Scientist: The binder covers a patch of strands, helices and loops on an Immunity protein 35 domain-containing protein from Actinoplanes, where nonpolar side chains lie beside arginines. The binder is a nanobody, numbered sequentially along its chain rather than by an antibody scheme.

The target sequence, possibly one domain of the protein, is: MVLKRPDQGVVLQDAYQRAQELLDETVRRDTGDVVIVSCTEFPSSWVFGYQTRRFMRGDVMASMVGNGPVVVPKSGAEPYTGGSATPIAEQVGENPV

The starting nanobody is: QVQLQESGGGLVQPGGSLRLSCAASGSISSSSVFGWYRQTPGNQRELVATIFFIDDTDYADSLKGRFTISRENAENTVYLQMNSLKPEDTAIYYCKYAILVGPSSRYEYWGQGTQVTVSS

Backbone model:
Amino acid sequence: MVLKRPDQGVVLQDAYQRAQELLDETVRRDTGDVVIVSCTEFPSSWVFGYQTRRFMRGDVMASMVGNGPVVVPKSGAEPYTGGSATPIAEQVGENPV
Amino acid sequence: QVQLQESGGGLVQPGGSLRLSCAASGSISSSSVFGWYRQTPGNQRELVATIFFIDDTDYADSLKGRFTISRENAENTVYLQMNSLKPEDTAIYYCKYAILVGPSSRYEYWGQGTQVTVSS
């Protein structure tokens, strides 16, 4: 198990957990129950899409709007939610891997 | 083009166990959701379990603790482990695959189903 190498950046599994923690602290507390449903890798970050659990189960009226994705920098910097109004590639200044 | 093939159903005595498998083939996306549903004659399909993306799982309340959904990413295979089976679990079990293709656009695919019969 490769841990405690501060120069390696954040692997997918760790990034996913950090994204879940951010959602727990923000969207799930303030808005409602959501699940991560996608991941896109960029050279310097992992980007996770999410949507309501109810919508993903088939409740077409439960879709969340304005939910910008979670960005987890590979540098180890703090995760954040991106804006929903522009493509995330423009916000992070990179194209997907 | 997604194809789902369920297997592992059959006849089992009360208290027994079965493991259902759902093999997914075709254009499977990493942005995918798998679920198990079941149906008895004259009733709508009901949710059994769902697995979102990597490991976020959800269960019908009455089945939690007895049934476990899991996923093997290397083979795009989803499993349903069913323990402590009761006659009321008798049903056709269906695998579902869902994919989000836009903010509010979702496609769903279903398998043909596999029969589980719990009888003494």
């Amino acid at each position: 198990m490769v841990l405690k190498r501060p120069d390696q950046g954040v692997v997918l599994q760790d990034a996913y957990q950090r994204a879940q923690e951010l959602l727990d602290e923000t969207v799930r507390r303030d808005t409602g129950d959501v699940v991560i449903v996608s991941c896109t890798e960029f050279p310097s970050s992992w980007v996770f899409g999410y949507q309501t659990r109810r919508f993903m189960r088939g409740d077409v009226m439960a879709s969340m709007v304005g939910n910008g994705p979670v960005v987890v920098p590979k540098s180890g910097a703090e995760p954040y939610t991106g804006g929903s109004a522009t493509p995330i590639a423009e916000q992070v200044g990179e194209n997907p891997v | 083009q997604v194809q789902l093939q369920e297997s592992g159903g059959g006849l089992v005595q009360p208290g027994g166990s079965l493991r259902l498998s759902c093999a997914a083939s075709g254009s499977i996306s990493s942005s995918s959701v798998f679920g198990w549903y079941r149906q008895t004659p004259g009733n709508q399909r009901e949710l059994v379990a769902t697995i979102f993306f990597i490991d976020d799982t959800d269960y019908a309340d009455s089945l939690k603790g007895r049934f476990t959904i899991s996923r093997e990413n290397a083979e795009n295979t989803v499993y349903l482990q069913m323990n402590s089976l009761k006659p009321e679990d008798t049903a056709i079990y269906y695998c579902k695959y869902a994919i989000l293709v836009g903010p509010s656009s979702r496609y769903e695919y279903w398998g043909q189903g596999t029969q589980v019969t719990v009888s003494s």

How is each replacement in the nanobody judged?

Colleague: Against the incumbent, the best design so far, which changes only when a step beats it. Every structure and binding outcome here is computed, not measured.

Scientist: The first step pairs p.Ser31Tyr in CDR1 with p.Ser104Gln in CDR3. Ser31 rests against target Ser38, and Ser104 hydrogen-bonds to target Ser63. What happens?

Colleague: Predicted binding is about unchanged. Tyr31 still meets target Ser38, while Gln104 trades the hydrogen bond for packing against target Ser63 and Val65, perhaps an even exchange.

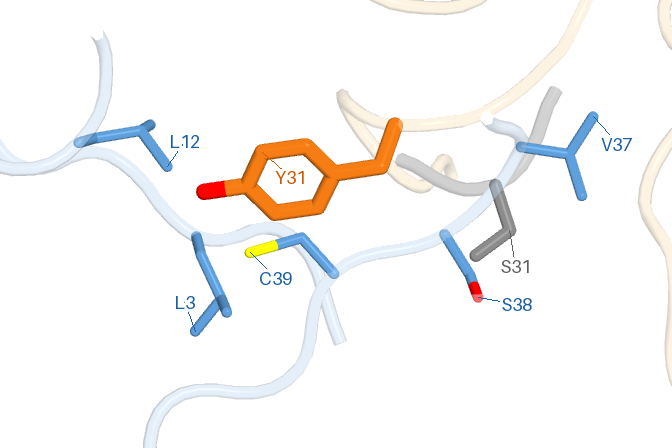
The p.Ser31Tyr site near target Val37, Ser38 and Cys39, with the old side chain gray, the new one orange and target residues blue. Here and below, any dashes link polar atoms that lie close in one sampled model; the text counts only contacts that most of the models share.

Scientist: What about p.Asp55Ile with p.Tyr59Trp in CDR2? Asp55 hydrogen-bonds to target Tyr16, and Tyr59 grazes target Arg57.

Colleague: The pair comes out behind in the prediction. The model cannot place this variant reliably, so no contacts explain the loss or single out either replacement.

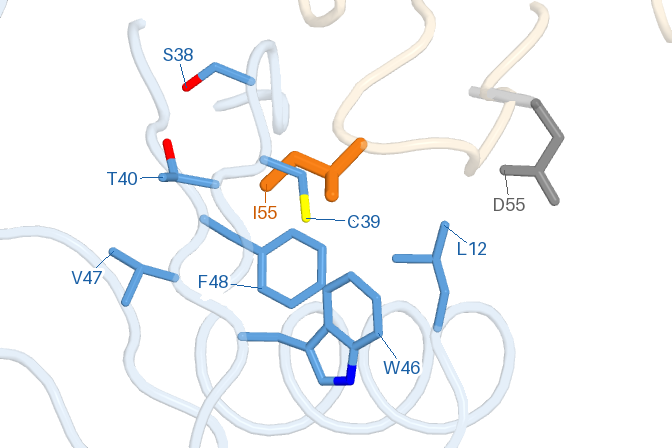
The p.Asp55Ile site, overlaid on the earlier design's pose, near target Leu12, Cys39 and Phe48.

Scientist: In CDR3, Arg106 hydrogen-bonds to the backbone of target Phe55 and lies against that residue and target Gly58. What does p.Arg106Pro do?

Colleague: It comes out level. Pro106 keeps only the Phe55 packing, and binder Leu100 loses target Met56, so those lost contacts seem dispensable in this design.

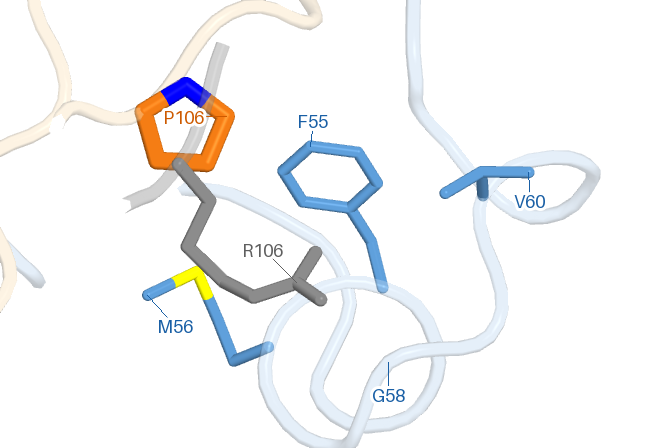
The p.Arg106Pro site beside target Phe55, Met56 and Gly58.

Scientist: And p.Ser30Asn with p.Ser31Pro? In CDR1, Ser30 brushes target Cys39 while Ser31 meets target Ser38.

Colleague: By the model, binding is about as likely as before. Asn30 remains marginal, and Pro31 adds contact with target Cys39, apparently too little to matter.

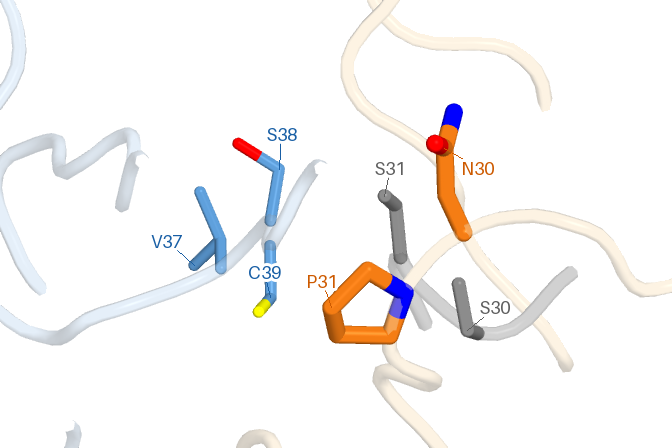
Replacements p.Ser31Pro and p.Ser30Asn beside target Val37, Ser38 and Cys39.

Scientist: Suppose p.Pro103Ile accompanies p.Arg106Pro. In CDR3, Pro103 makes backbone hydrogen bonds with target Gln51 and Ser63, while Arg106 holds target Phe55.

Colleague: The prediction is a tie. Ile103 lies against target Tyr50 and Gln51, Pro106 has no lasting contact, and binder Ser104 loses its bond. New backbone bonds, from binder Phe53 to target Tyr16 and binder Thr57 to target Arg53, may compensate.

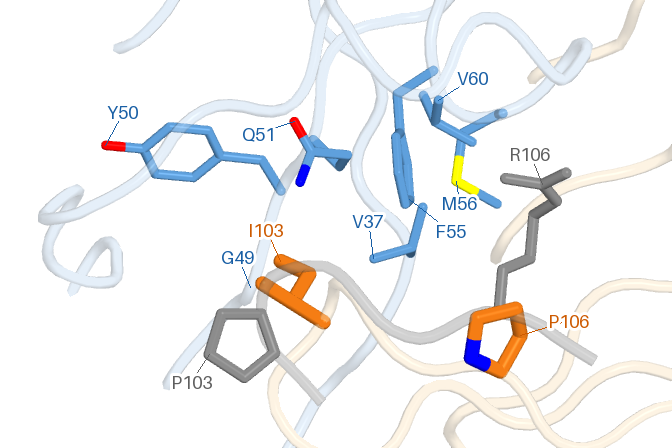
Replacements p.Pro103Ile and p.Arg106Pro with target Tyr50, Gln51 and Phe55.

Scientist: What of p.Phe52Tyr with p.Phe53Ser in CDR2? Phe52 touches target Val35 and Met56, while Phe53 nestles among target Tyr16, Phe48 and Ile36 through Cys39.

Colleague: Predicted binding hardly moves, so the starting design remains the incumbent. Tyr52 keeps the same partners, and Ser53 hydrogen-bonds to target Tyr16 and the Ile36 backbone. Those bonds may offset lost aromatic packing, or one replacement may mask the other.

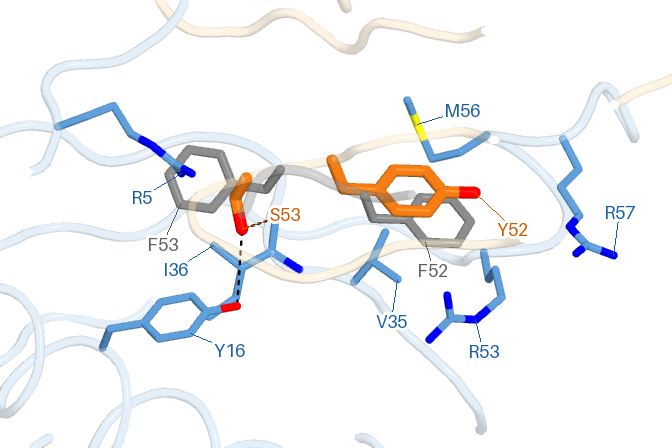
Replacements p.Phe53Ser and p.Phe52Tyr among target Tyr16, Val35, Ile36 and Met56.

Scientist: Next comes p.Asp58Glu with p.Pro103Tyr. Asp58, in CDR2, forms a salt bridge with target Arg57, and Pro103 has its backbone bonds to target Gln51 and Ser63.

Colleague: This variant is far more likely to bind, by the model, and becomes the incumbent. Glu58 bridges both target Arg53 and Arg57. Tyr103 makes backbone bonds with target Gln51 and Asn67, lies against target Pro69 and Ser84, and hydrogen-bonds to the target's Thr86 backbone. Binder Lys96 also gains a bond to the target's Met56 backbone. Both longer side chains plausibly reach partners their predecessors cannot, though the credit cannot be divided.

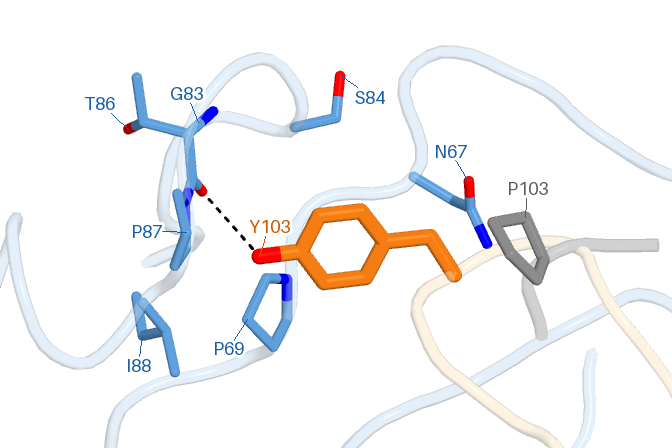
The p.Pro103Tyr site with target Asn67, Pro69, Ser84 and Thr86.

Scientist: On that incumbent, how does p.Phe53Tyr fare? Phe53 still sits among target Tyr16, Phe48 and Ile36 through Cys39.

Colleague: It is predicted to impair binding. Tyr53 keeps those partners, but neighbouring contacts shift, with binder Phe52 losing target Val37 and binder Ile54 losing target Gln13. Perhaps a hydroxyl at the ring's tip fits poorly and displaces the loop.

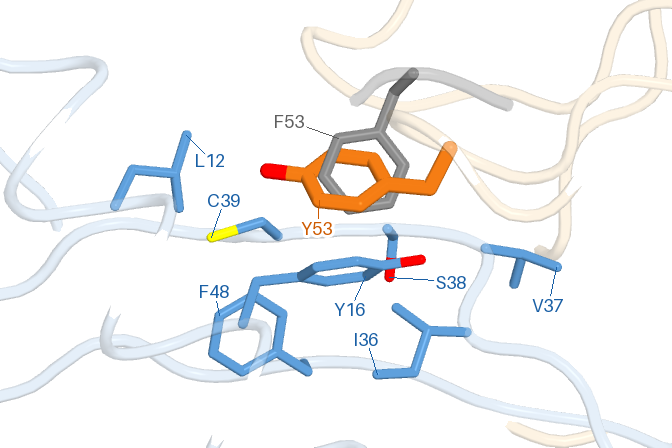
The p.Phe53Tyr site among target Tyr16, Ile36, Cys39 and Phe48.

Scientist: Take p.Ser30Lys with p.Lys96Val. Ser30 now touches target Val2, and Lys96, in CDR3, bonds to the target's Met56 backbone.

Colleague: That step comes out behind in the prediction. Neither new residue holds a stable contact. Valine cannot supply lysine's side-chain hydrogen bond, a plausible cost even though binder Arg106 picks up that backbone, but the change at position 30 could also contribute.

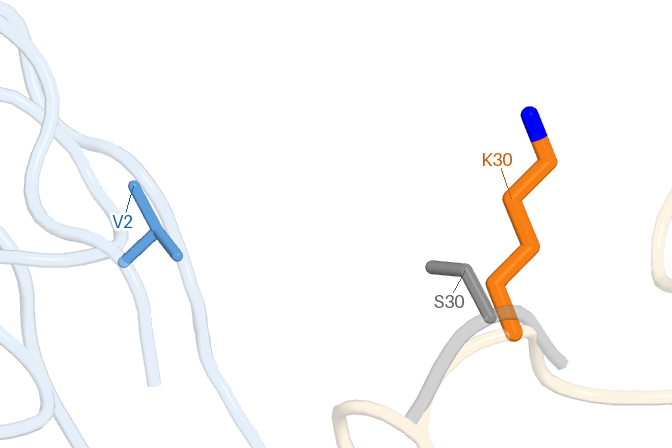
The p.Ser30Lys site near target Val2.

Scientist: And p.Ile54Met with p.Ser105Thr? Ile54, in CDR2, lies against helical target residues Leu12, Gln13 and Tyr16, while Ser105, in CDR3, skims target Phe55.

Colleague: Together they are predicted to improve binding, and both carry forward. Met54 touches target Gln13 and Tyr16, Thr105 has no persistent partner, and the binder's framework Tyr37 gains a bond to the target's Arg57 backbone. Flexible methionine may let the binder settle differently, but some other contacts disappear and neither replacement is isolated.

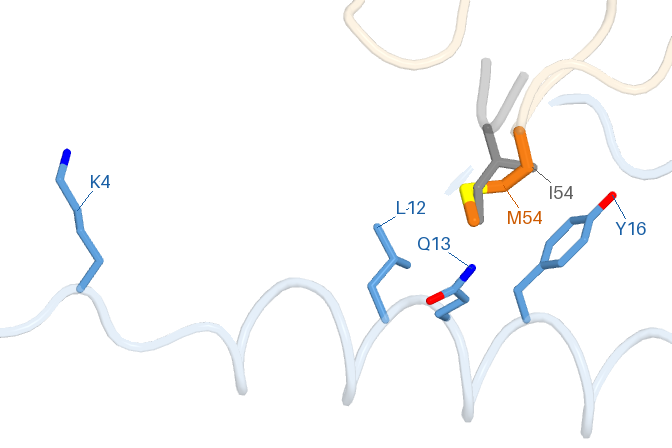
The p.Ile54Met site beside target Leu12, Gln13 and Tyr16.

Scientist: Binder Ser104 now only brushes target Gln51, Phe55, Ser63 and Met64. What follows from p.Ser104Thr?

Colleague: The prediction shows no real difference, so serine stays. Thr104 reaches target Val65, seemingly a minor contact.

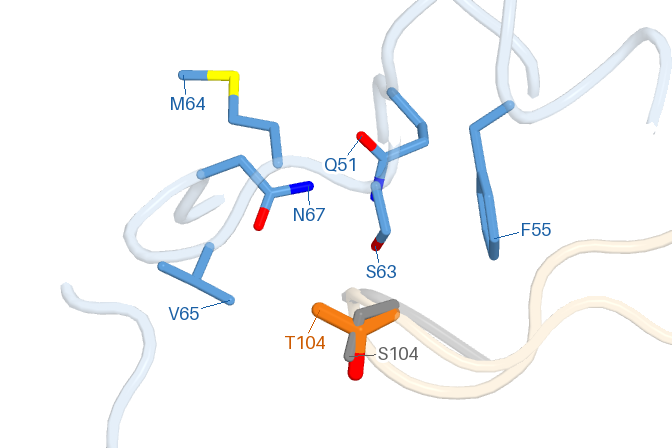
The p.Ser104Thr site near target Gln51, Ser63 and Val65.

Scientist: How about p.Arg106Trp? Arg106 bonds to the target's Phe55 backbone and lies along target Phe55, Met56 and Gly58.

Colleague: The variant is less likely to bind, by the model. Trp106 contacts target Val37, Phe55 and Met56, but the hydrogen bond goes, as do those from binder Tyr37 and Lys96. Since proline is tolerated in the starting design, the cost may come from bulk disturbing these newer bonds.

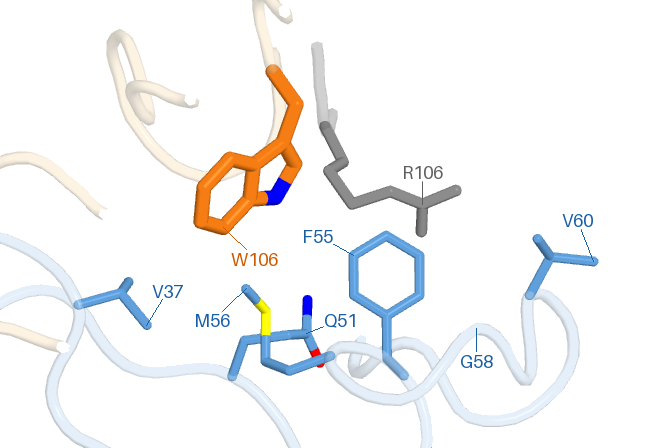
The p.Arg106Trp site with target Val37, Phe55 and Met56.

Scientist: Consider p.Ser31Ile with p.Glu58Asn. Ser31 touches target Ser38 and now bonds to the target's Cys39 backbone, while Glu58 pairs with target Arg53 and Arg57.

Colleague: This falls far behind in the prediction. Ile31 keeps only the packing, Asn58 offers just a hydrogen bond to target Arg57, and binder Lys96 loses its bond. Removing the negative charge beside the arginines probably hurts, as may removing serine's hydroxyl.

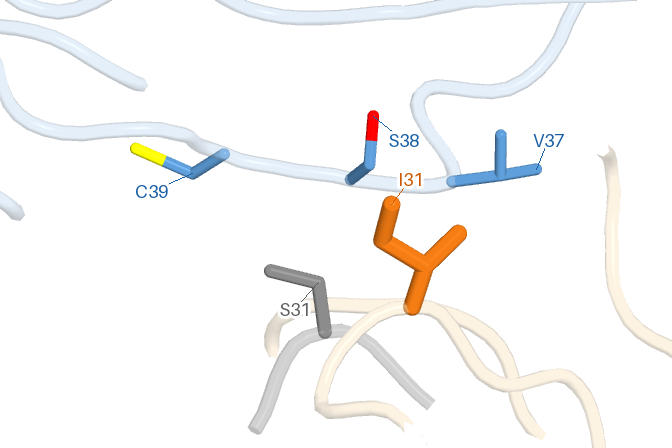
The p.Ser31Ile site beside target Val37, Ser38 and Cys39.

Scientist: What about p.Leu100Gln with p.Tyr103Asp in CDR3? Leu100 covers target Val37 and Met56, and Tyr103 spans target Gln51, Asn67, Pro69, Ser84 and Thr86.

Colleague: They are predicted to impair binding severely. Gln100 bonds to target Gln51 and retains Met56, but both it and binder Val33 lose target Val37. Asp103 makes backbone bonds with target Gln51 and Ser63 and touches Val65, abandoning the ring's former partners. Polar side chains seem poor substitutes for this packing, though their shares are unknown.

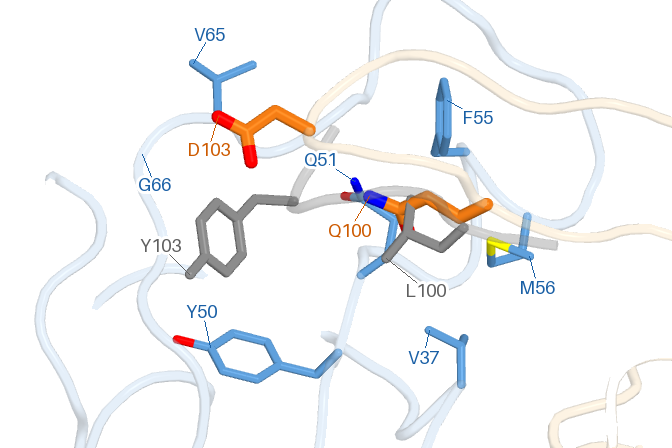
Replacements p.Tyr103Asp and p.Leu100Gln with target Val37, Gln51, Met56 and Val65.

Scientist: And p.Ser31Leu alone, where serine meets target Ser38 and bonds to the target's Cys39 backbone?

Colleague: By the model, binding becomes less likely. Leu31 touches both residues but loses the hydrogen bond. That bond probably matters, and its absence from the starting design would explain why tyrosine and proline are tolerated there.

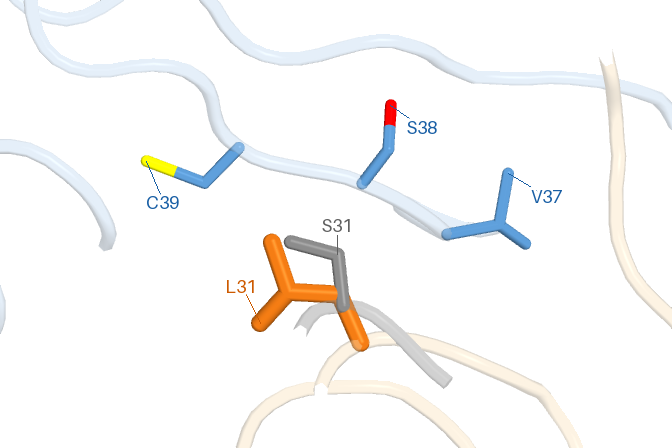
The p.Ser31Leu site next to target Val37, Ser38 and Cys39.

Scientist: What does p.Phe52Tyr do by itself? Phe52 currently rests on target Val35.

Colleague: It comes out ahead in the prediction and joins the incumbent. Tyr52 rests on the same valine with no new hydrogen bond, so the contacts leave the gain unexplained.

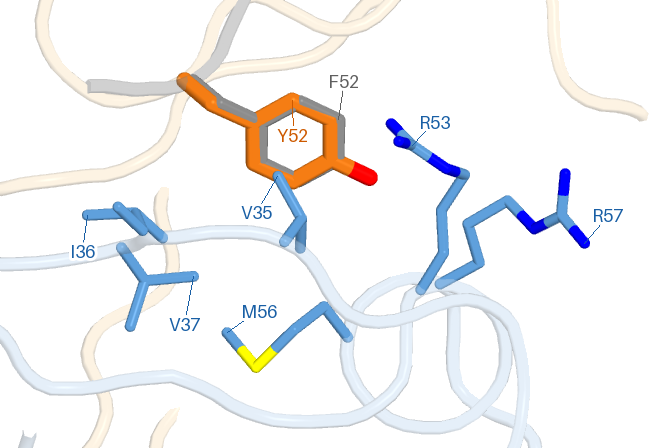
The p.Phe52Tyr site near target Val35, Arg53, Met56 and Arg57.

Scientist: Then take p.Val33Phe with p.Arg106His. Val33, in CDR1, touches target Val37, and Arg106 still engages target Phe55, Met56 and Gly58.

Colleague: That variant is much less likely to bind, by the model. Phe33 shifts to target Met56 and His106 has no stable partner. Binder Tyr37 and Lys96 lose their bonds, and binder Tyr103 loses its bond to target Asn67. Crowding at position 33, shorter reach at 106, or both may unsettle the interface.

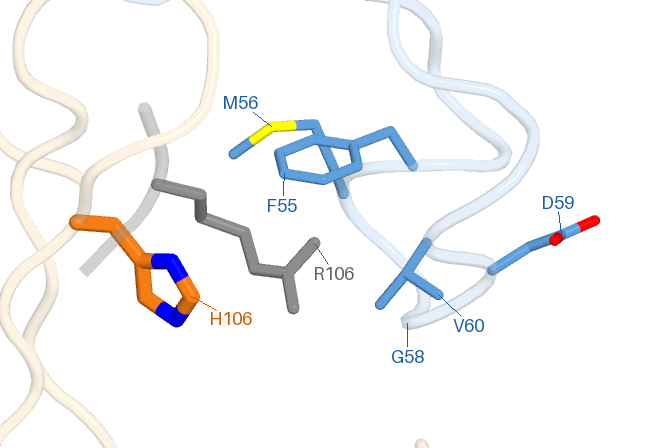
The p.Arg106His site near target Phe55, Met56 and Gly58.

Scientist: What about p.Ser32Ala in CDR1 with p.Ile99Phe in CDR3? Neither original residue consistently touches the target.

Colleague: The pair draws level in the prediction and is not kept. Neither new residue engages the target. Binder Tyr52 gains target Val37 and Met56 while binder Tyr103 loses its bond to target Thr86, changes that may cancel.

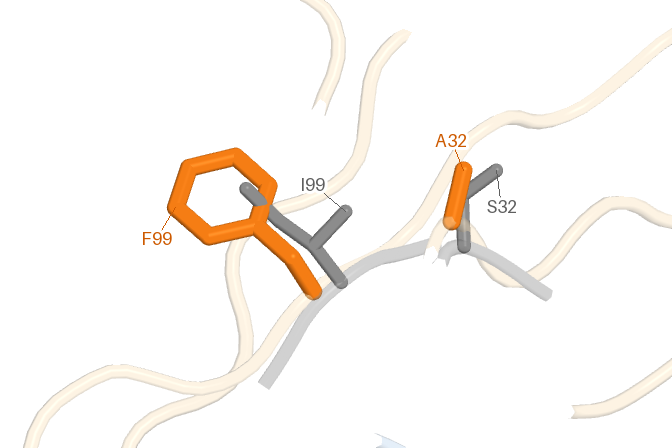
Replacements p.Ser32Ala and p.Ile99Phe, with no target residue close enough to draw.

Scientist: Which design leads overall?

Colleague: The one carrying p.Phe52Tyr, p.Ile54Met, p.Asp58Glu, p.Pro103Tyr and p.Ser105Thr. It comes out far ahead of the start in the prediction, with a confidently modelled interface.

Its sequence is: QVQLQESGGGLVQPGGSLRLSCAASGSISSSSVFGWYRQTPGNQRELVATIYFMDDTEYADSLKGRFTISRENAENTVYLQMNSLKPEDTAIYYCKYAILVGYSTRYEYWGQGTQVTVSS

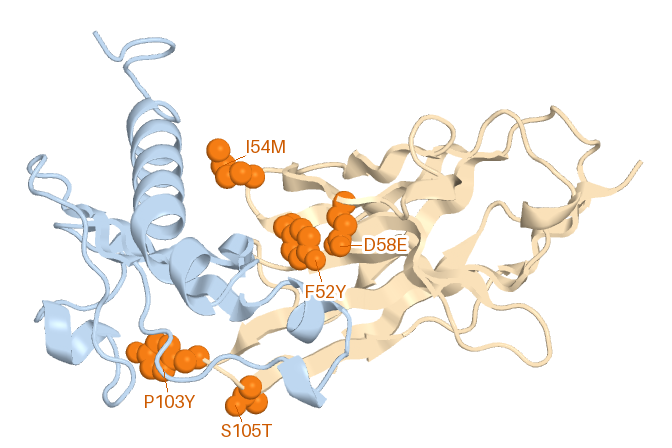
The whole final complex, with the target pale blue, the binder pale orange and side chains that differ from the start as orange spheres.

Scientist: So what does this target want from a binder?

Colleague: The predictions favor a long acidic side chain at binder position 58, facing target Arg53 and Arg57, together with tyrosine at 103, reaching target Pro69, Ser84 and Thr86. They favor nonpolar cover from binder Val33 and Leu100 around target Val37, and from binder Phe53 and Met54 around target Tyr16, with binder Tyr52 over target Val35. They also favor hydrogen bonds to the target's backbone from binder Ser31, Tyr37, Lys96 and Arg106.

Once that arrangement is in place, the predictions argue against leucine at binder position 31, tyrosine at 53 and tryptophan at 106. Less certainly, because the evidence comes from paired replacements, they argue against removing the charge at 58 or 96, enlarging 33, or exchanging the packing at 100 and 103 for strongly polar side chains.